User: The target is cell division protein ZapA from an unclassified Prevotella.

Target sequence: MRKLFKNKEKKHLKIHIYEWDIDVYVPENEEQRYIKAAENVSQKIEAYMDIYVRQQYVPQKSYMEILLMTLLDIAVTSTEKERVLGFNKFWRRINNIIKNK

Starting nanobody, numbered sequentially: QVQLVESGGGLVQAGGSLRLSCAASGRTSSIKVMGWFRQAQGKEREFVATIKWRSGSTYYTNSVKGRFTISRDDATNTVYLQMNSLKPEDTAIYYCAATERYIPVFSKDPSKYDYWGQGTQVTVSS

Computed backbone of the complex, before any changes:
Amino acid sequence: MRKLFKNKEKKHLKIHIYEWDIDVYVPENEEQRYIKAAENVSQKIEAYMDIYVRQQYVPQKSYMEILLMTLLDIAVTSTEKERVLGFNKFWRRINNIIKNK
Amino acid sequence: QVQLVESGGGLVQAGGSLRLSCAASGRTSSIKVMGWFRQAQGKEREFVATIKWRSGSTYYTNSVKGRFTISRDDATNTVYLQMNSLKPEDTAIYYCAATERYIPVFSKDPSKYDYWGQGTQVTVSS
């Protein structure tokens, strides 16, 4: 007898984002996706830190501003992805209409 | 998993110079930040300097700016602290520290560092 796969079961995961640890609950089999996303966020924060925070200079950006810039960067990327996905969904709809006729 | 060994400490007259070394060994490929801390007798361990391994960005506590320089050698996984114009108040045990975590270069918090050396004594006589 074969057991049904439960895609929606959530597992506890401790995620490291920049200097912080957070506890999240993620879908089973998605742990590595979340770990990779956290590393990507950490790398973006680090890149902005390297540009804007320097020893012995007046800081150009506060720590909070750098975190907000990282969030904005991610949001802009997601908006572009949604725009592309919307175009692909439109094209699928057109194809389905043609196919049914 | 990472071991840190400091060297280069000693006795020096005020106005003199010393160069501390910290050799990292073991699983060093994930180290992101290394730094120096110091502890004078009867005081809490205090931040001295950091260097980010990838970018080379540095940060110094105010009392050592212009006198101390932190640097690194990628080939040997070694960090240096060049200490010039030494003052009696620089007398302390100097500790090398490293972490595999991201931290901002200006972080002064020793609890963010995972690995520590045993320390090397620097004594500056007047």

Advisor: All structures here are computed, so every effect on binding is a prediction rather than a measurement.

User: Are K52H, S57R and Y102N together likely to reinforce the interaction?

Advisor: No, they likely undermine it severely. In the starting design, binder K52 forms a salt bridge with target E46, while binder Y102 lies against target Y18, E39, S42 and E46. The mutant has no reliable pose, and no single replacement can be blamed.

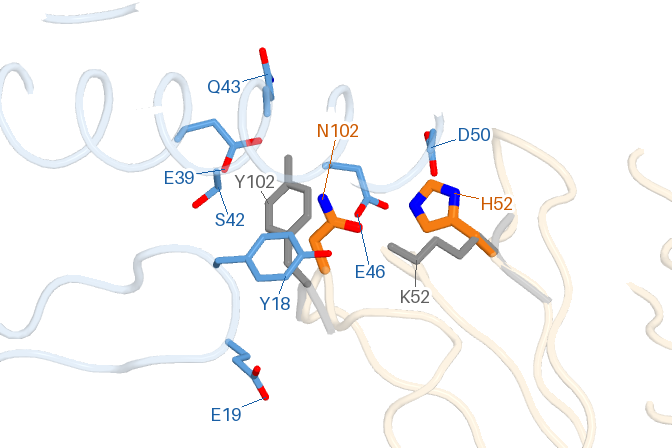
Y102N and K52H overlaid on the earlier pose near target Y18, E39 and E46, with old side chains gray, new ones orange and target residues blue. Only one of the repeated predictions is pictured each time, with dashes for its possible hydrogen bonds; the text follows the consensus of the predictions, so the two can differ.

User: Does the T58Y mutant retain less affinity than the starting design?

Advisor: No, it is predicted to hold more, and becomes the baseline. In CDR2, threonine makes no lasting contact, whereas tyrosine rests against target Q55, which may contribute to the gain.

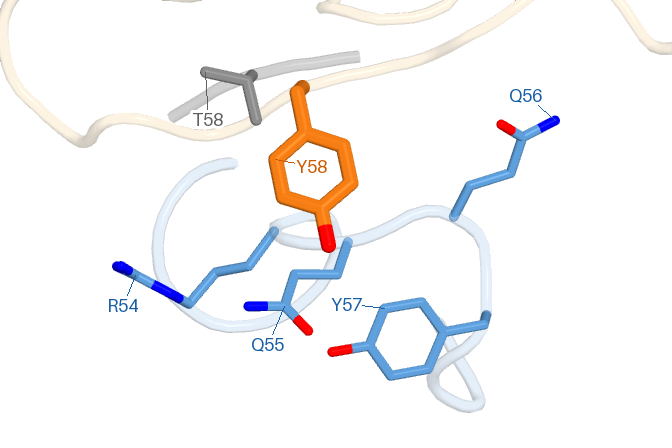
T58Y beside target R54, Q55 and Q56.

User: Would a mutant with I31T, V33T and Y59W be preferred over the baseline?

Advisor: Yes, it is predicted to bind better, and all three carry forward. Neither CDR1 position engages the target before or after. W59 grazes target V53 and Q60, where tyrosine had no stable contact. Binder S57 gains a hydrogen bond to target D50, while binder K52 loses its bond to target Y18. This mutant alone cannot apportion the credit.

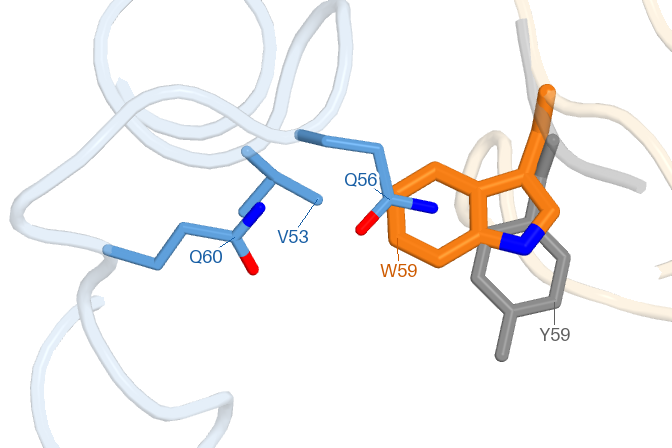
Y59W near target V53, Q56 and Q60.

User: What would you expect from Y102D?

Advisor: Expect much weaker binding, with no dependable pose. Aspartate removes the CDR3 ring and its hydrogen bond to target E39, and its charge is probably unwelcome near target E39 and E46.

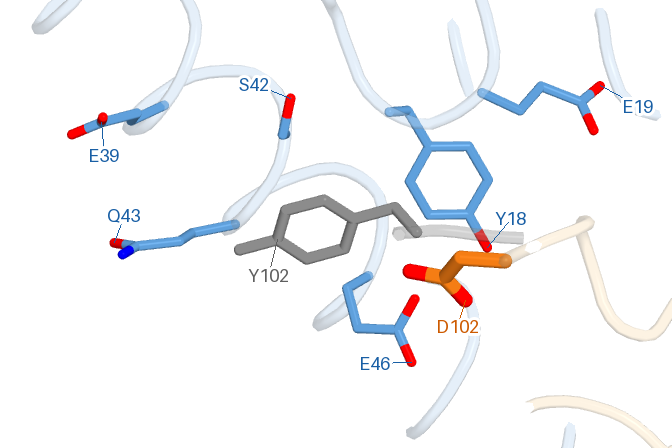
Y102D among target Y18, E39, S42 and E46.

User: Is it correct that W59Y outperforms the baseline?

Advisor: No, it is predicted to underperform. Tyrosine brushes target P59 instead of V53 and Q60, binder S55 stops packing against target D50, and CDR3 contacts rearrange. This reversal suggests that tryptophan contributed to the earlier gain, perhaps through its broader ring.

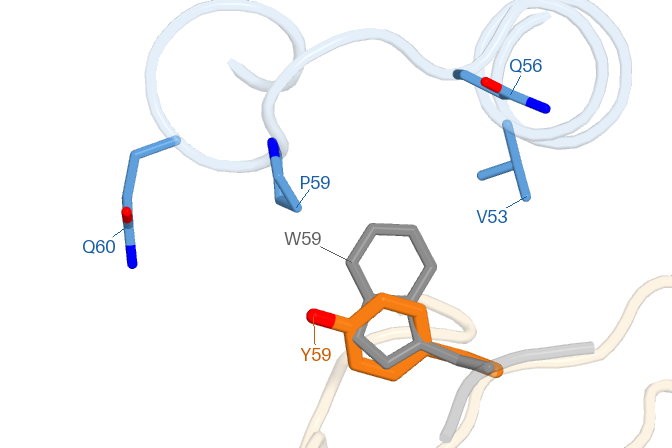
W59Y near target V53, P59 and Q60.

User: True or false: with I103T, the binder no longer binds as well as the baseline.

Advisor: True, predicted binding is far weaker. The backbone hydrogen bond from I103 to target Y18 gives way to glancing contacts, and binder F106 loses its packing against target V53 and Y63. Isoleucine may help hold CDR3 in shape.

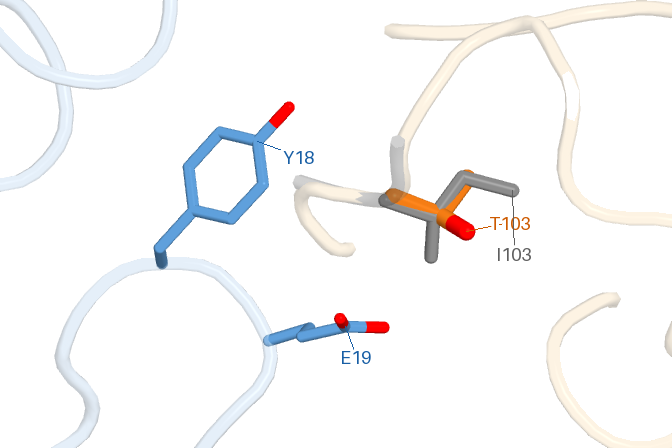
I103T beside target Y18 and E19.

User: Are S57R, Y102H and K112Y likely to strengthen the interaction?

Advisor: No, they likely weaken it greatly, leaving no credible pose. They remove the side chains that hydrogen-bond to target D50 and E39 and form a salt bridge with target E19. Any of these losses could matter.

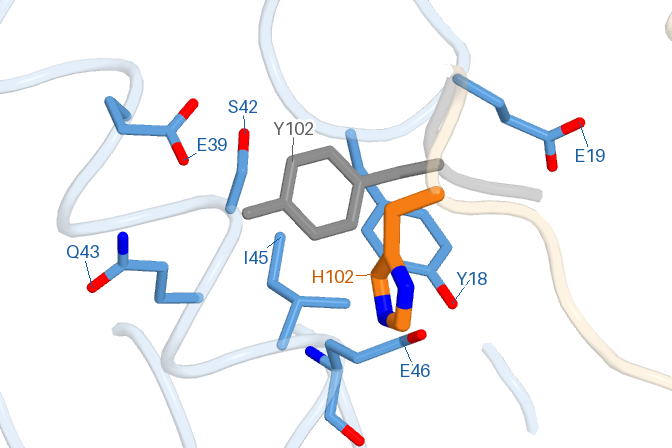
Y102H overlaid on the earlier pose near target Y18, E39 and E46.

User: Does P104K retain less affinity than the baseline?

Advisor: Yes, far less is predicted, and the pose becomes uncertain. Proline nestles against target Y18, E19 and Y63. Lysine could in principle pair with that glutamate, but proline's compact, rigid ring seems to matter more.

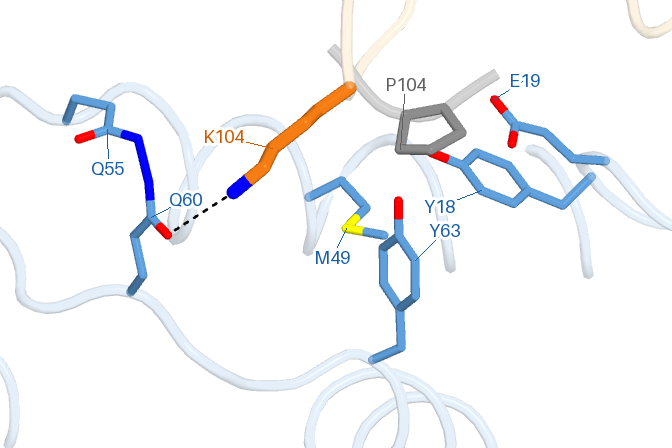
P104K near target Y18, E19 and Y63.

User: Would Y58S be preferred over the baseline?

Advisor: No, neither is predicted to bind better, so Y58 stays. Serine only skims target Q55, so the ring's packing appears dispensable here, and that contact does not fully explain the earlier gain from T58Y.

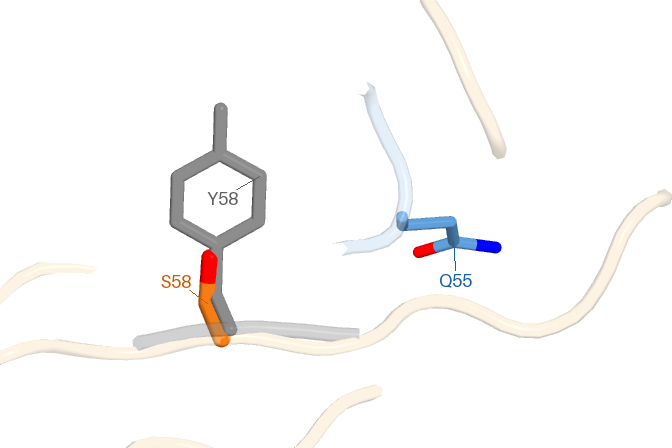
Y58S beside target Q55.

User: What would you expect from I103V, P104Y and F106I?

Advisor: Expect much weaker binding, with no trustworthy pose. In the baseline, this CDR3 stretch bonds to target Y18 and packs against target M49, V53 and Y63. Hydrophobic character alone seems insufficient, though the individual effects cannot be separated.

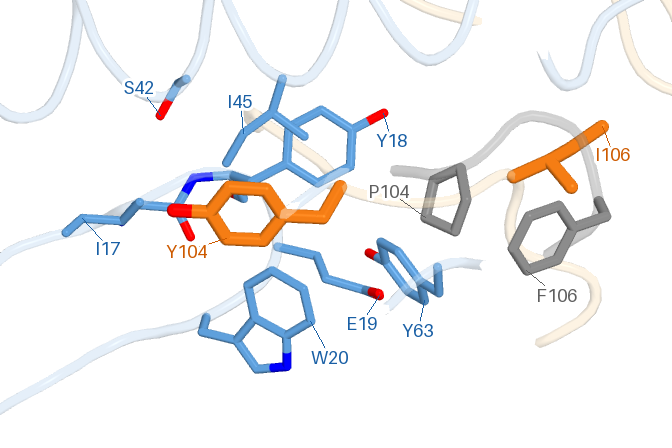
P104Y and F106I overlaid on the earlier pose near target Y18, E19 and Y63.

User: Is it correct that Y102R outperforms the baseline?

Advisor: No, it is predicted to fall far short. Arginine might seem suited to target E39 and E46, yet no convincing pose emerges. Opposite charge apparently cannot replace tyrosine's fit.

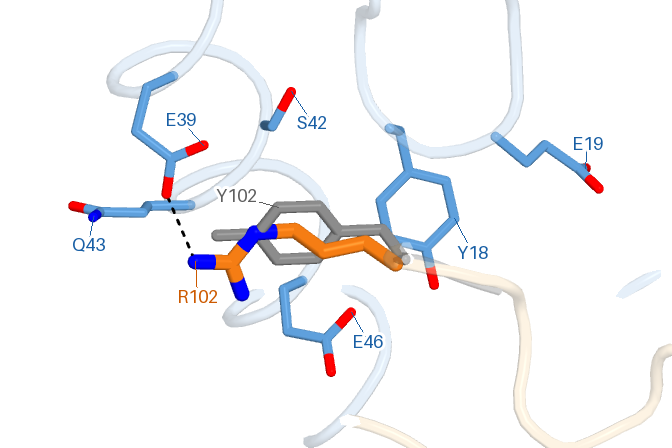
Y102R among target Y18, E39 and E46.

User: True or false: with Y58T, Y102N and V105L, the binder no longer matches the baseline.

Advisor: True, it is expected to bind far less well, with no settled pose. Binder V105 only grazes target V53, and position 58 tolerates serine, so losing Y102 is the likeliest cause, though it is not isolated here.

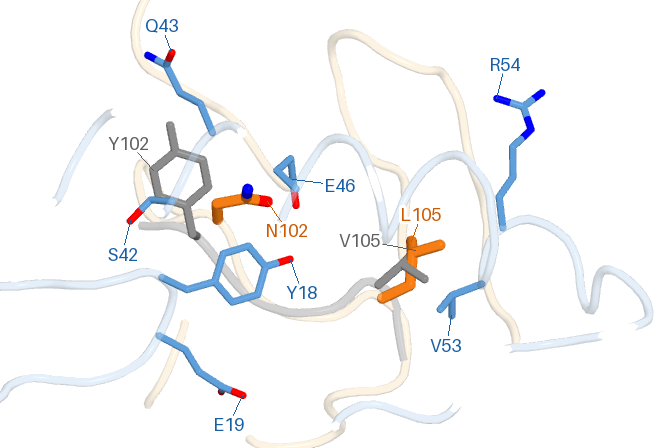
Y102N and V105L overlaid on the earlier pose near target Y18, E46 and V53.

User: Is S57N likely to reinforce the interaction?

Advisor: Yes, likely so, and this mutant becomes the baseline. Serine hydrogen-bonds to target D50, whereas asparagine bonds to the backbone of target V53 and rests against target R54. Binder W59 also packs against target V53 now. The longer amide side chain may seat CDR2 more snugly on this loop.

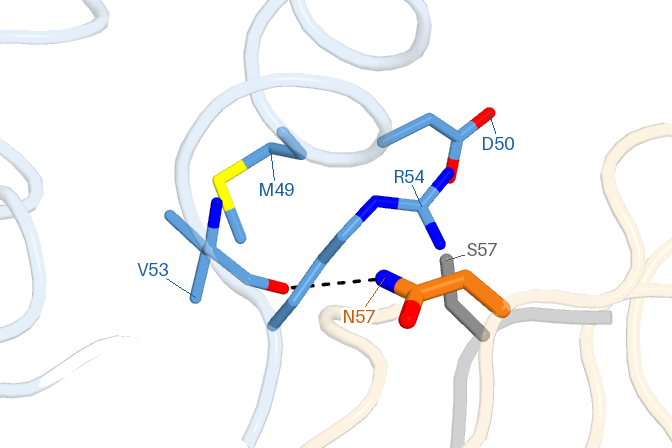
S57N near target D50, V53 and R54.

User: Does Y102K retain less affinity than the baseline?

Advisor: Yes, far less is predicted, and no reliable pose remains. As with arginine, a flexible positive side chain seems a poor substitute for a ring spanning target Y18, E39, S42 and E46.

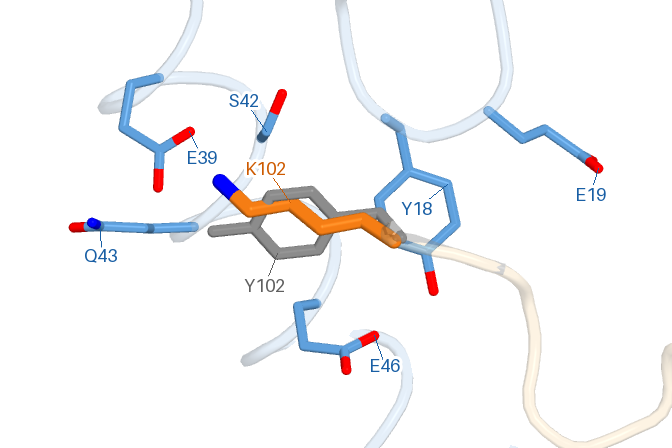
Y102K overlaid on the earlier pose near target Y18, E39 and E46.

User: Would a mutant with Y102F, V105T and K112L be preferred?

Advisor: No, the baseline is predicted to bind far better, and the mutant's pose is unresolved. Phenylalanine keeps the ring but cannot hydrogen-bond to target E39, while leucine cannot form the salt bridge with target E19. With V105 also changed, the hydroxyl's own importance stays open.

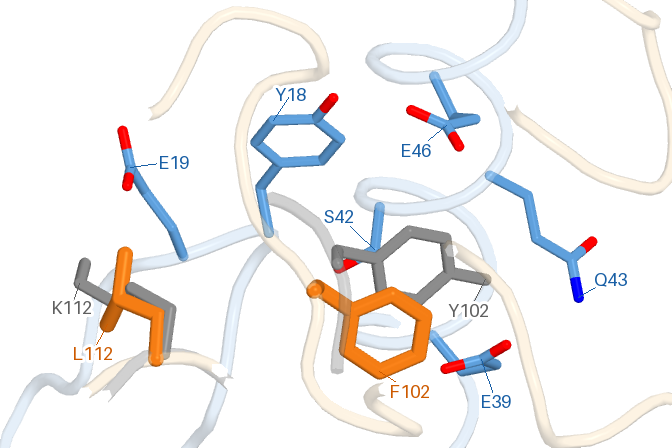
Y102F and K112L overlaid on the earlier pose near target E19, E39 and E46.

User: What would you expect from K52G, Y58P and W59Y?

Advisor: Expect much weaker binding, without a dependable pose. Glycine removes the charge paired with target E46, and proline may distort CDR2. Also gone is the tryptophan that by now lies against target V53, R54, Q55 and Q60. Each could contribute.

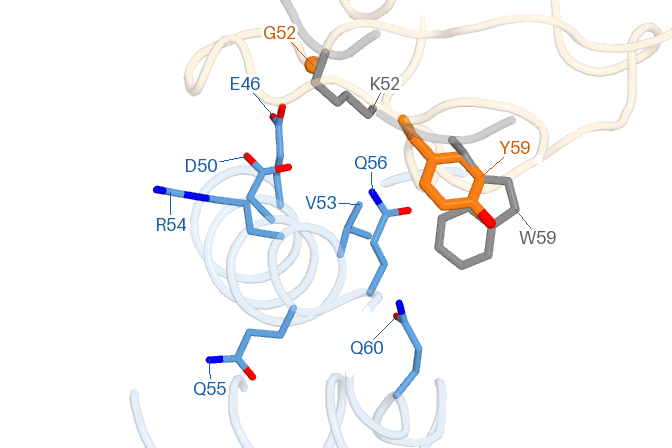
W59Y and K52G near target E46, V53, R54 and Q60.

User: Is it correct that W59T, P104M and F106L together outperform the baseline?

Advisor: No, they are predicted to do far worse, with no credible pose. The binder loses rings that pack around target V53 and Y63, which probably weakens the hold of both CDR2 and CDR3.

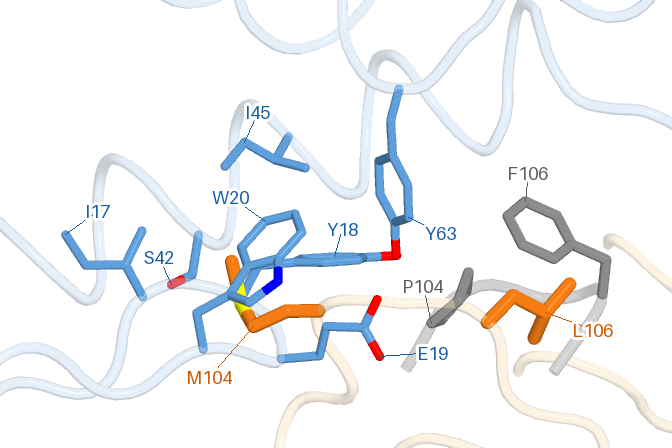
P104M and F106L overlaid on the earlier pose near target Y18, E19 and Y63.

User: True or false: with P104A, the binder no longer binds as well as the baseline.

Advisor: True, predicted binding drops sharply. Alanine still touches target Y63 and gains a backbone hydrogen bond to target E19. However, the pose shifts, binder S55 loses packing on target D50, and binder W59 loses it on target R54 and Q55. Since both small and long replacements fare poorly, proline probably sets the loop's geometry.

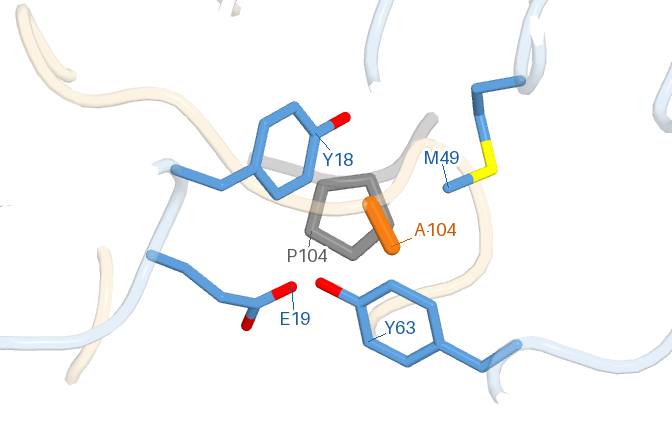
P104A near target Y18, E19 and Y63.

User: Is Y58F likely to reinforce the interaction?

Advisor: No, it likely leaves it about as is, so Y58 stays. Both rings merely brush target Q55 and Q56, suggesting that the hydroxyl adds little.

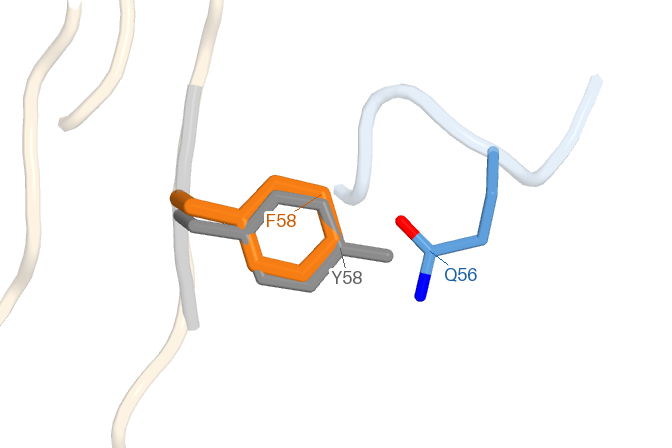
Y58F beside target Q56.

User: Which design is best overall, and what does this target want?

Advisor: The best carries I31T, V33T, S57N, T58Y and Y59W. It has a confidently modelled interface and is predicted to bind far better than the starting design.

Final sequence: QVQLVESGGGLVQAGGSLRLSCAASGRTSSTKTMGWFRQAQGKEREFVATIKWRSGNYWYTNSVKGRFTISRDDATNTVYLQMNSLKPEDTAIYYCAATERYIPVFSKDPSKYDYWGQGTQVTVSS

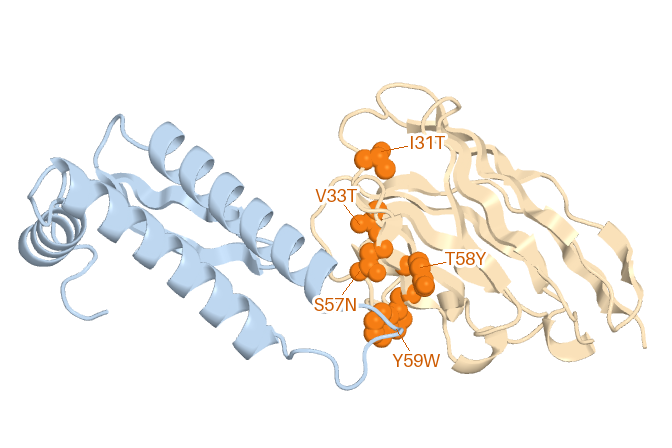
The final complex, with the target pale blue, the binder pale orange and side chains that differ from the start as orange spheres.

In the binder's CDR3, the predictions favor tyrosine at 102, packed against target Y18, S42 and E46 and hydrogen-bonded to target E39. They also favor isoleucine at 103, whose backbone bonds to target Y18, and proline at 104 against target E19 and Y63. Binder F106 covers target M49, V53 and Y63, while binder K52 and K112 pair with target E46 and E19, respectively, although these three are only ever replaced in combinations.

In CDR2, the predictions favor asparagine at 57 and tryptophan at 59 against the target's loop from V53 to Q60, with binder S55 bonded to target D50. Position 58 is more forgiving, accepting serine or phenylalanine. They argue against a charge of either sign at 102, threonine at 103, and giving up the proline at 104, even for a new hydrogen bond.